# Shaping an antibody Fv against a bacterial ABM domain protein

The target is a bacterial ABM domain-containing protein, possibly one domain of a longer chain. The site is a helical surface with adjoining loops, part charged and part nonpolar.

Target sequence: MTVTRINQFKAAAGKEKDLLSFLHSLVPYISSSEGCLSCEVLQSKDNLDDFVVLEKWLSEESHQKSVENYPKENMQAAMALFAAPPKGGFFQS

Starting antibody Fv: VH: EVQLVQSGAEVKKPGSSVKVSCKASGYDFGMSFISWVRQAPGQGLEWMGEILIFYDVTYYAQKFQGRVTITADESTSTAYMELSSLRSEDTAVYYCARLYVSARGEVLYWGQGTLVTVSS VL: NFMLTQPHSVSESPGKTVTISCTRSSGKMSSKNVQWYQQRPGSAPTTVIYRNKKNSSGVPDRFSGSIDSSSNSASLTISGLKTEDEADYYCQSLDNSKNVSVFGGGTKLTVL

Structure prediction before any mutation:
């Protein structure tokens, strides 16, 4: 059963452009992951420090494997771009 | 001040489980990670796994895959390590620690350790 | 996976300099993610060096870290040795391919 993953990000003060750049850099990685159907980065029009990454996956397991395979050191380096922990969940229609 | 305070020593029988807690204070727990490291008597440090709390991803050493579960509770700022199917060679001091500096420049710190003794 | 190899023990006199090596068995030693820990008997470890060469808060400048890419190793150097430096020292690095951490076997430093 296919699932939609919705991830919410908030940029640290002054890091909006850097966070947008980082999230776009994830698109090739996420899109090439096994079981990924689509990946889209969205920025809020009202609050430019708010972002959403919208992903579609063949399964929750496919998403989990992609996250586990992403280089941990790269994600740890990106922590300075966030004002708060990213929030995410799975959705189905 | 950063602190990692662990639960007290435990004596366990072979085949049982142990769950060690690690309560963090003095920093943003949700924007962090916690590693678990053990040390058998007279031996070196052995990495068991870690949880990246800020996006809820857990990593385990191959040796412990299937026996260890690492979790976190953001509401209590507490991380947990549970080791199942205990054997005598699991007798060790178990540490929670922040082993890396994140890009946020957070302080590196170790818990005081929790002795788990497995004996019949 | 790779291993981090350290000498089992090293010794040196007070006031002298000691270097503790940490050699990676396969793959390149990361230029940014080698840590060093000090553990005195009966105590929890403390971090002395992070990101190859940065001193943790309160760690004096006589402790320094370095990387040697030709030997695929990291080194902890302690100059002006003091008797309180007598401890076990561990290196640690990340296995990027599996997102796991690896500790060296540890080095007992004796200050004679």
């Amino acid at each position: 059963m296919t699932v939609t993953r919705i991830n919410q990000f908030k940029a640290a003060a002054g890091k909006e452009k850097d966070l947008l750049s980082f999230l776009h850099s994830l698109v090739p990685y996420i899109s090439s992951s096994e079981g990924c159907l689509s990946c889209e980065v969205l920025q809020s029009k009202d609050n430019l420090d708010d972002f959403v990454v919208l992903e579609k996956w063949l399964s929750e397991e496919s998403h989990q494997k992609s996250v586990e395979n992403y280089p941990k050191e790269n994600m740890q380096a990106a922590m300075a771009l966030f004002a708060a922990p990213p929030k995410g969940g799975f959705f189905q229609s | 001040e950063v602190q990692l305070v662990q639960s007290g020593a435990e004596v366990k029988k072979p085949g049982s489980s142990v769950k060690v807690s690690c309560k963090a204070s003095g920093y943003d727990f949700g924007m962090s990670f916690i590693s678990w490291v053990r040390q058998a008597p007279g031996q070196g440090l052995e990495w068991m796994g870690e949880i990246l709390i800020f996006y809820d991803v857990t990593y385990y050493a191959q040796k412990f895959q299937g026996r260890v579960t690492i979790t976190a509770d953001e509401s209590t700022s507490t991380a947990y390590m549970e080791l199942s199917s205990l054997r005598s060679e699991d007798t060790a001091v178990y540490y929670c620690a922040r082993l890396y500096v994140s890009a946020r420049g957070e302080v590196l710190y170790w818990g005081q350790g929790t002795l788990v003794t497995v004996s019949s | 996976n790779f291993m981090l190899t350290q000498p089992h023990s090293v010794s040196e006199s007070p006031g002298k300099t000691v270097t503790i090596s940490c050699t990676r068995s396969s793959g390149k030693m990361s230029s940014k993610n080698v840590q060093w820990y000090q553990q005195r008997p009966g105590s929890a470890p403390t971090t002395v060096i992070y990101r190859n060469k940065k001193n943790s808060s309160g760690v004096p400048d006589r402790f320094s870290g370095s990387i040697d890419s030709s030997s695929n190793s990291a080194s902890l150097t302690i100059s002006g040795l003091k008797t309180e430096d007598e401890a076990d020292y561990y290196c640690q690095s990340l296995d990027n391919s599996k997102n796991v951490s690896v500790f060296g076997g540890g080095t007992k430093l004796t200050v004679l």

Binder residues carry H: for the heavy chain or L: for the light chain, and target residues have no prefix. Numbering is sequential along each chain. All structures and binding changes here are computed predictions, not experimental observations.

At the start, H:Glu50 forms a salt bridge with Lys72, and L:Asn99 hydrogen-bonds to the backbone of Glu68, Tyr70 and Lys72. H:Phe54 rests against Met75, Met79, Phe82, Pro85 and Pro86. Each variant is made from the best design so far, called the working design, and compared with it.

## Variant 1

What does H:Tyr55Phe/H:Tyr59Val do?

Prediction: The variant is expected to be a weaker binder and is dropped. In CDR-H2, H:Tyr55 originally touches Val67 and Met75, while H:Tyr59 lies against Lys72. The replacements remove a hydroxyl and an aromatic ring, respectively, but no reliable pose emerges and their effects cannot be separated.

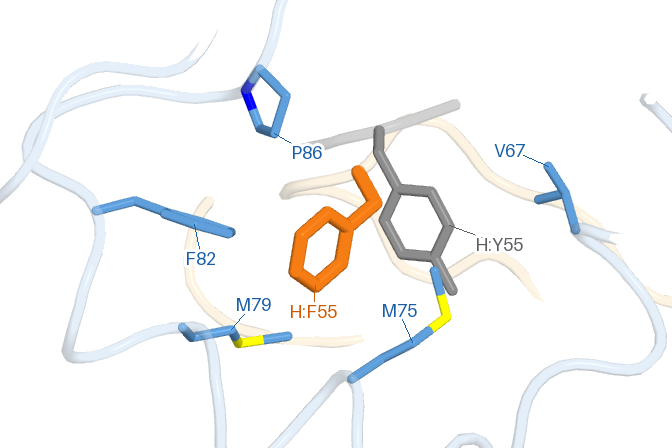
H:Tyr55Phe near Val67, Met75 and Met79, with the old side chain gray, the new one orange and target residues blue. Throughout, dashed lines are the polar contacts of just the one model drawn; some don't hold up in repeat predictions, and the text doesn't count them.

## Variant 2

How does H:Glu50Gln fare?

Prediction: A large predicted loss leaves the working design unchanged. Glutamine keeps roughly the shape of this CDR-H2 glutamate but lacks the charge that pairs with Lys72. The new pose is uncertain, though such a conservative replacement suggests that the salt bridge matters.

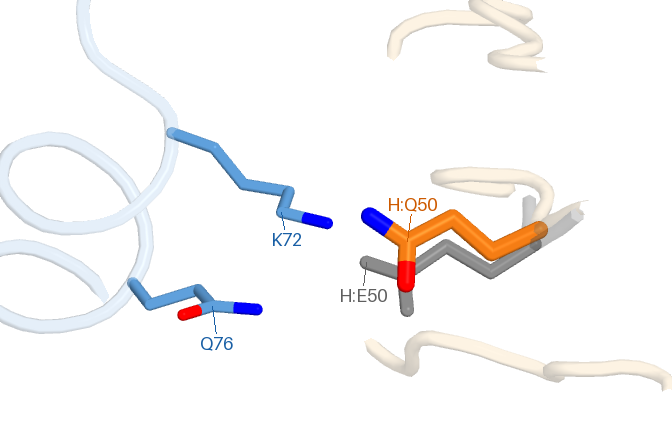
H:Glu50Gln laid onto the earlier pose, beside Lys72 and Gln76.

## Variant 3

What follows from H:Phe33Tyr/H:Ser102Thr?

Prediction: The pair is predicted to boost binding, and both replacements are kept. In CDR-H3, H:Ser102 only grazes Met79, whereas threonine, with its extra methyl, packs against Gln76 and Met79. H:Tyr100 gains a hydrogen bond to Gln76, and L:Leu94 loses contact with Lys72. Neither H:Phe33 nor H:Tyr33 makes a steady contact here, but either replacement could contribute.

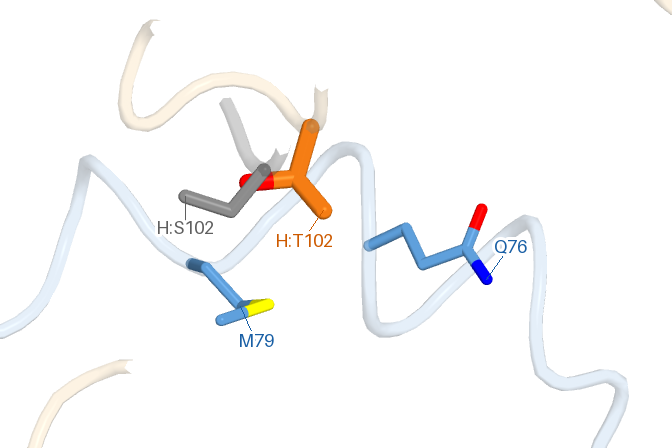
H:Ser102Thr beside Gln76 and Met79.

## Variant 4

What happens with H:Glu50Val/L:Ser31Leu/L:Asn96Gly/L:Asn99Asp?

Prediction: The variant comes out far behind in the prediction and is dropped, with no dependable pose. Valine cannot form the Lys72 salt bridge, and aspartate lacks the amide with which L:Asn99 can donate hydrogen bonds to backbone carbonyls. Both are plausible causes, since L:Ser31 and L:Asn96 only brush the target around Glu73, but neither is isolated.

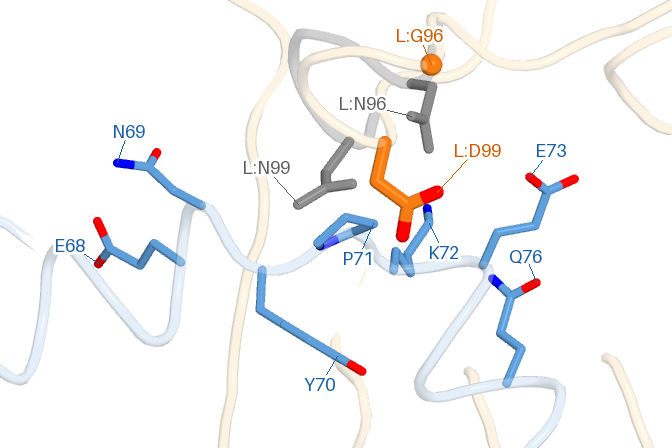
L:Asn99Asp/L:Asn96Gly laid onto the earlier pose, near Glu68, Tyr70, Pro71, Lys72 and Glu73.

## Variant 5

What is the effect of L:Ser101Tyr?

Prediction: This is a predicted gain and joins the working design. The CDR-L3 serine has no steady contact, while the longer tyrosine reaches Gln76 with a hydrogen bond, a likely source of the benefit. Elsewhere, H:Phe54 picks up Ala84, H:Leu52 loses Met79, and H:Tyr55 trades its Val67 contact for hydrogen bonds to the backbone of Met75 and Met79.

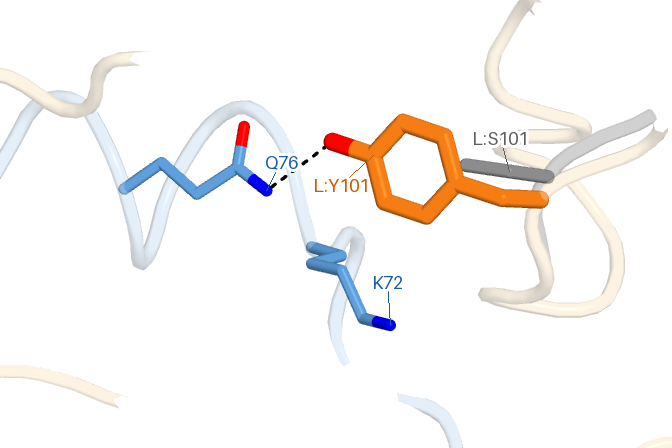
L:Ser101Tyr beside Lys72 and Gln76.

## Variant 6

How does H:Tyr55Ala compare?

Prediction: It is expected to be a stronger binder and is carried forward. Alanine gives up those backbone hydrogen bonds and the packing against Met75, Met79, Phe82 and Pro86, and merely skims Gln64 and Val67. H:Phe54 and H:Thr102 also lose contacts.

CDR-H1, however, gains some: H:Asp28 with Pro85, H:Met31 with Phe82 and H:Tyr33 with Lys72. Removing the bulky ring may let the neighbouring loop settle better.

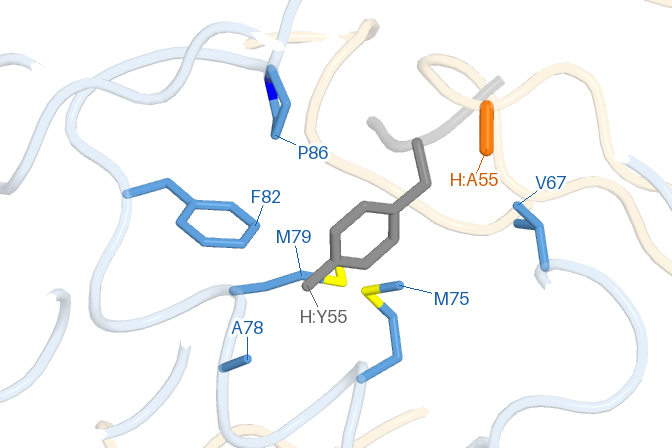
H:Tyr55Ala near Val67, Met75, Met79, Phe82 and Pro86.

## Variant 7

What does H:Tyr33Phe do?

Prediction: The reversal is predicted to diminish binding, so tyrosine stays. Both rings lie against Lys72, Gln76 and Met79. The comparison favors the hydroxyl, although the contacts do not explain why.

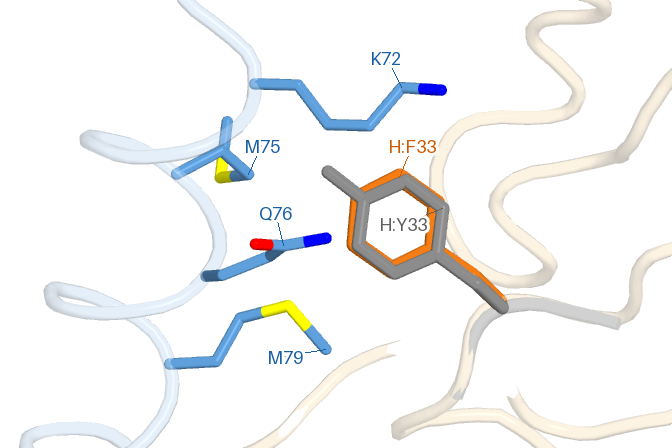
H:Tyr33Phe beside Lys72, Met75, Gln76 and Met79.

## Variant 8

How does H:Phe54Tyr fare?

Prediction: It is expected to be a much weaker binder and is set aside. The ring still meets Pro85 and Pro86 but loses Met79. This nonpolar patch probably accommodates a hydroxyl poorly, since burying one without a partner is costly.

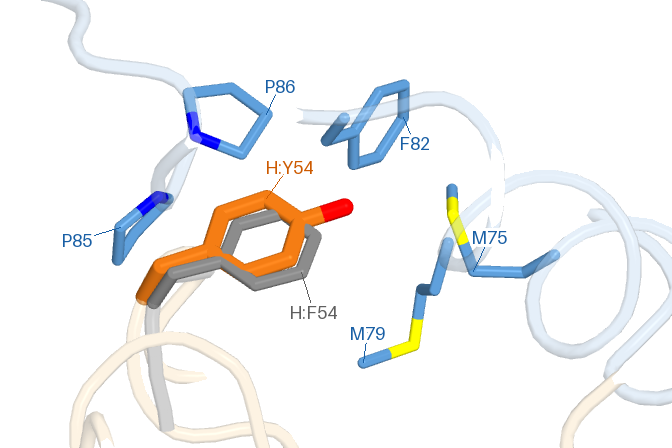
H:Phe54Tyr among Met75, Met79, Phe82, Pro85 and Pro86.

## Variant 9

What follows from H:Asp28Thr/H:Val101Ile/H:Ala103Pro/L:Asn96Ser?

Prediction: The set comes out ahead in the prediction, and all four are kept. H:Thr28 retains the Pro85 contact, and H:Pro103 grazes Ala80 as alanine does. H:Ile101 loses a faint touch on Gln76, L:Ser96 loses packing against Glu73, and H:Phe54 regains Phe82. Proline may stiffen CDR-H3, but no single replacement can take the credit.

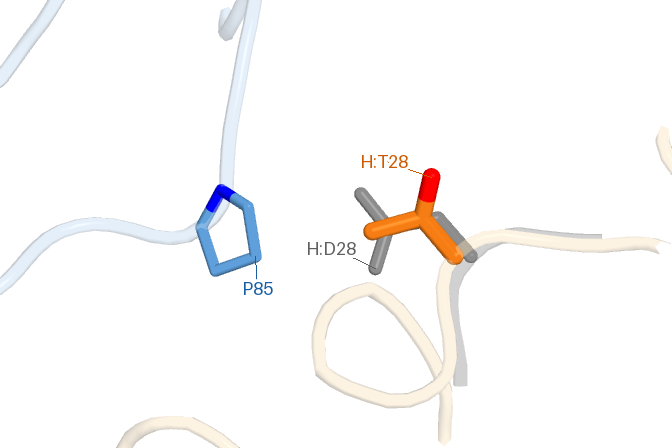
H:Asp28Thr beside Pro85.

## Variant 10

What is the effect of L:Leu94Asp?

Prediction: The result is a predicted loss, so leucine remains. It packs against Lys72 and Glu73, whereas aspartate holds neither. L:Tyr101 gains a hydrogen bond to Lys72, but L:Asn99 loses part of its backbone network and H:Tyr59 leaves Lys72. Charged side chains have nonpolar stems, which leucine probably suits, and Glu73 may also repel an added acid.

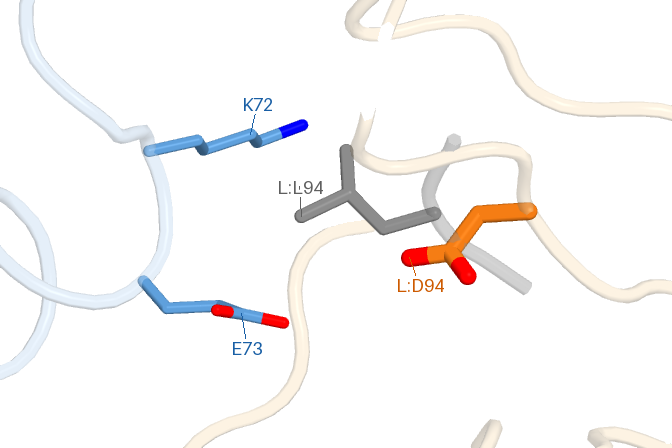
L:Leu94Asp beside Lys72 and Glu73.

## Variant 11

What happens with H:Phe54Met?

Prediction: It is predicted to diminish binding sharply and is dropped. Methionine keeps Met75, Met79, Phe82 and Pro86 but misses Pro85. H:Leu52 also loses Met79, and H:Tyr59 loses Lys72. A flexible nonpolar chain seems a poor substitute for a flat, rigid ring.

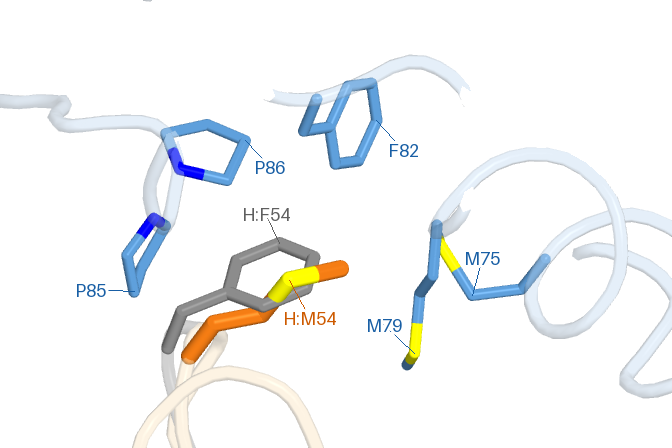
H:Phe54Met among Met75, Met79, Phe82, Pro85 and Pro86.

## Variant 12

How does H:Arg104Leu/L:Val100Phe compare?

Prediction: The pair comes out behind in the prediction and is not kept. Neither H:Arg104 nor H:Leu104 steadily touches the target, and L:Phe100 only brushes Lys72, as valine does. The contacts leave this result unexplained.

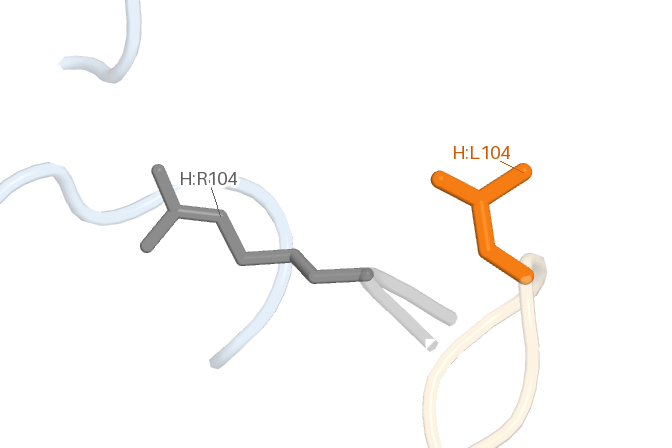
H:Arg104Leu, with the old binder laid onto the new pose and no target residue close enough to draw.

## Variant 13

What does H:Tyr59Leu do?

Prediction: A weaker binder is expected, and tyrosine stays. It hydrogen-bonds to the Glu68 backbone and lies against Lys72, while leucine scarcely reaches either. New packing by H:Tyr33 and H:Glu50 apparently fails to make up for the missing ring and hydroxyl.

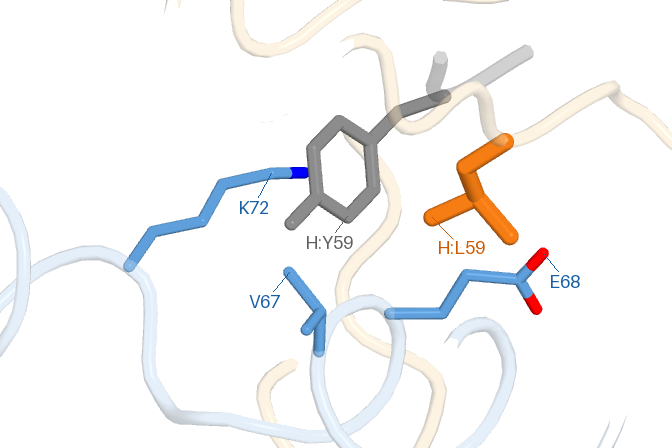
H:Tyr59Leu near Val67, Glu68 and Lys72.

## Variant 14

How does H:Phe54Ala fare?

Prediction: The predicted loss is large, and the working design stands. The variant cannot be placed on the target with confidence. A lone methyl presumably cannot fill the space that phenylalanine occupies among the methionines, Phe82 and the prolines.

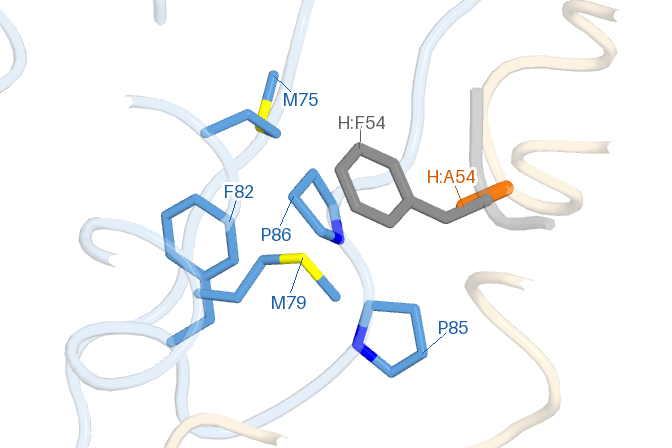
H:Phe54Ala laid onto the earlier pose, among Met75, Met79, Phe82, Pro85 and Pro86.

## Variant 15

What follows from H:Tyr33His/H:Tyr100Ser?

Prediction: The pair falls far behind in the prediction and is dropped. Histidine loses the packing of H:Tyr33 against Lys72 and Gln76, although H:Ser100 turns a faint Gln76 contact into a hydrogen bond. H:Leu52 changes partners, and H:Thr28 and H:Phe54 both leave Pro85. Losing H:Tyr33 is a plausible cause, consistent with variant 7, but serine may contribute.

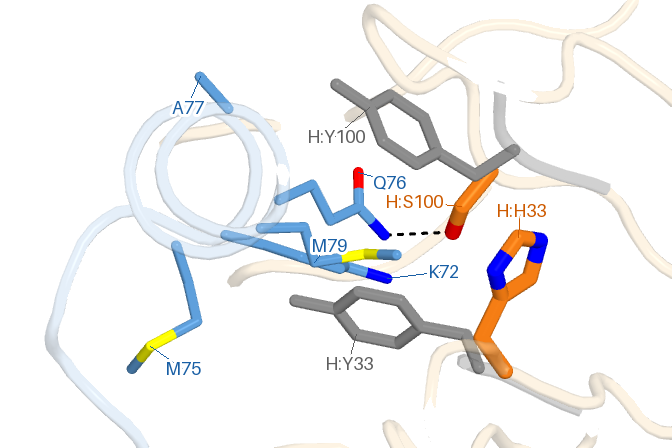
H:Tyr33His/H:Tyr100Ser near Lys72, Met75, Gln76 and Met79.

## Variant 16

What happens with H:Gly30Ala/H:Ser32Thr/H:Thr102Asn/L:Ser30Thr?

Prediction: Together they are predicted to diminish binding, and none is kept. H:Ala30 packs more fully against Pro85, H:Thr32 still grazes Met79, and H:Asn102 shifts a light contact from Gln76 to Ala80. L:Thr30 loses the serine's hydrogen bond to Glu73, which gains a salt bridge with L:Lys32, and H:Phe54 loses Phe82. These mixed changes point to no single cause.

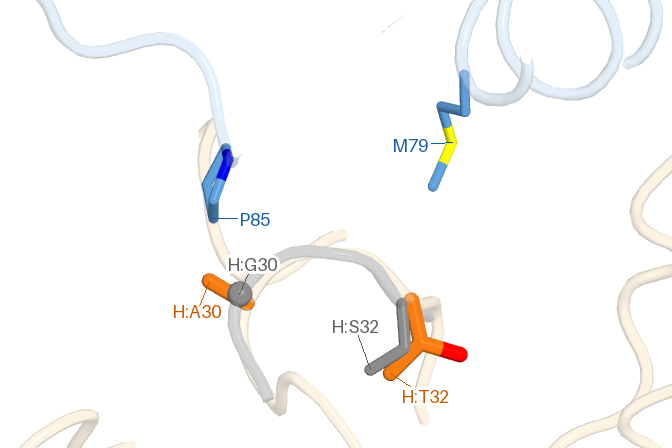
H:Gly30Ala/H:Ser32Thr near Met79 and Pro85.

## Variant 17

What is the effect of H:Tyr100Val?

Prediction: It is predicted to boost binding and is kept. The tyrosine by now only skims Gln76, and valine makes no steady contact. A smaller, branched residue may help shape CDR-H3, but direct contacts do not account for the gain.

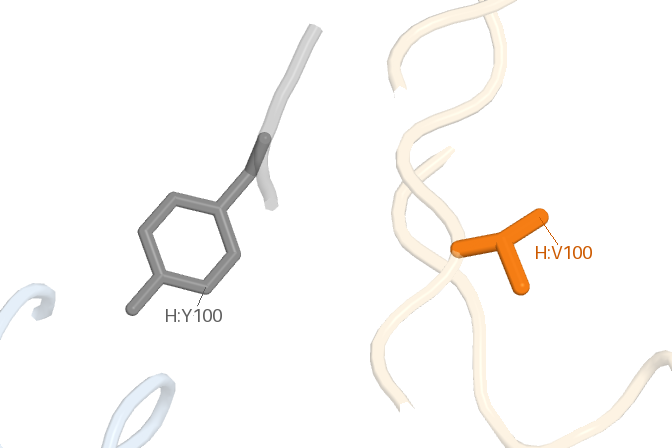
H:Tyr100Val, with the old binder laid onto the new pose and no target residue close enough to draw.

## The final design and what the target wants

Variant 17 is the best overall. It is expected to be a much stronger binder than the start, and its interface is modelled with confidence. It carries H:Asp28Thr/H:Phe33Tyr/H:Tyr55Ala/H:Tyr100Val/H:Val101Ile/H:Ser102Thr/H:Ala103Pro and L:Asn96Ser/L:Ser101Tyr.

Final sequence: VH: EVQLVQSGAEVKKPGSSVKVSCKASGYTFGMSYISWVRQAPGQGLEWMGEILIFADVTYYAQKFQGRVTITADESTSTAYMELSSLRSEDTAVYYCARLVITPRGEVLYWGQGTLVTVSS VL: NFMLTQPHSVSESPGKTVTISCTRSSGKMSSKNVQWYQQRPGSAPTTVIYRNKKNSSGVPDRFSGSIDSSSNSASLTISGLKTEDEADYYCQSLDSSKNVYVFGGGTKLTVL

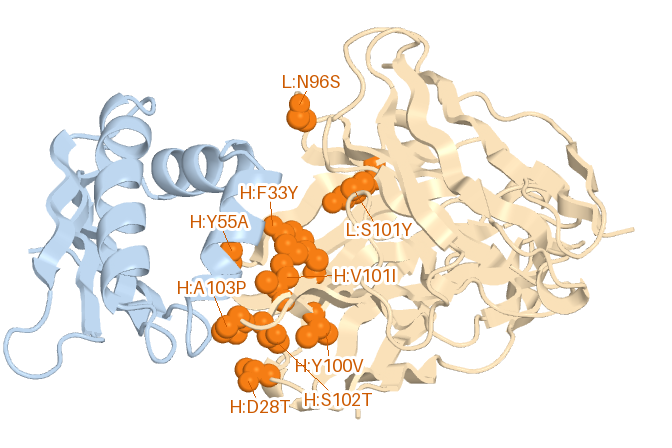
The final complex, with the target pale blue, the binder pale orange and side chains that differ from the start as orange spheres.

Around Lys72, the predictions favor a negative charge at H:Glu50, with packing from the tyrosines H:Tyr33 and H:Tyr59 and the nonpolar L:Leu94. They also favor the reach of L:Tyr101, which hydrogen-bonds to Gln76. The amide of L:Asn99 holds the nearby target backbone, though it is never tested alone.

On the nonpolar patch around Met79, Phe82, Pro85 and Pro86, the predictions strongly favor the plain aromatic ring of H:Phe54, and prefer a small neighbour, H:Ala55. H:Met31, H:Leu52 and H:Ile101 add packing against Met79 in the final model.

The changes to avoid, on these predictions, are neutralizing H:Glu50, putting an acid in place of L:Leu94, giving up H:Tyr33 or H:Tyr59, and making H:Phe54 smaller, more flexible or more polar.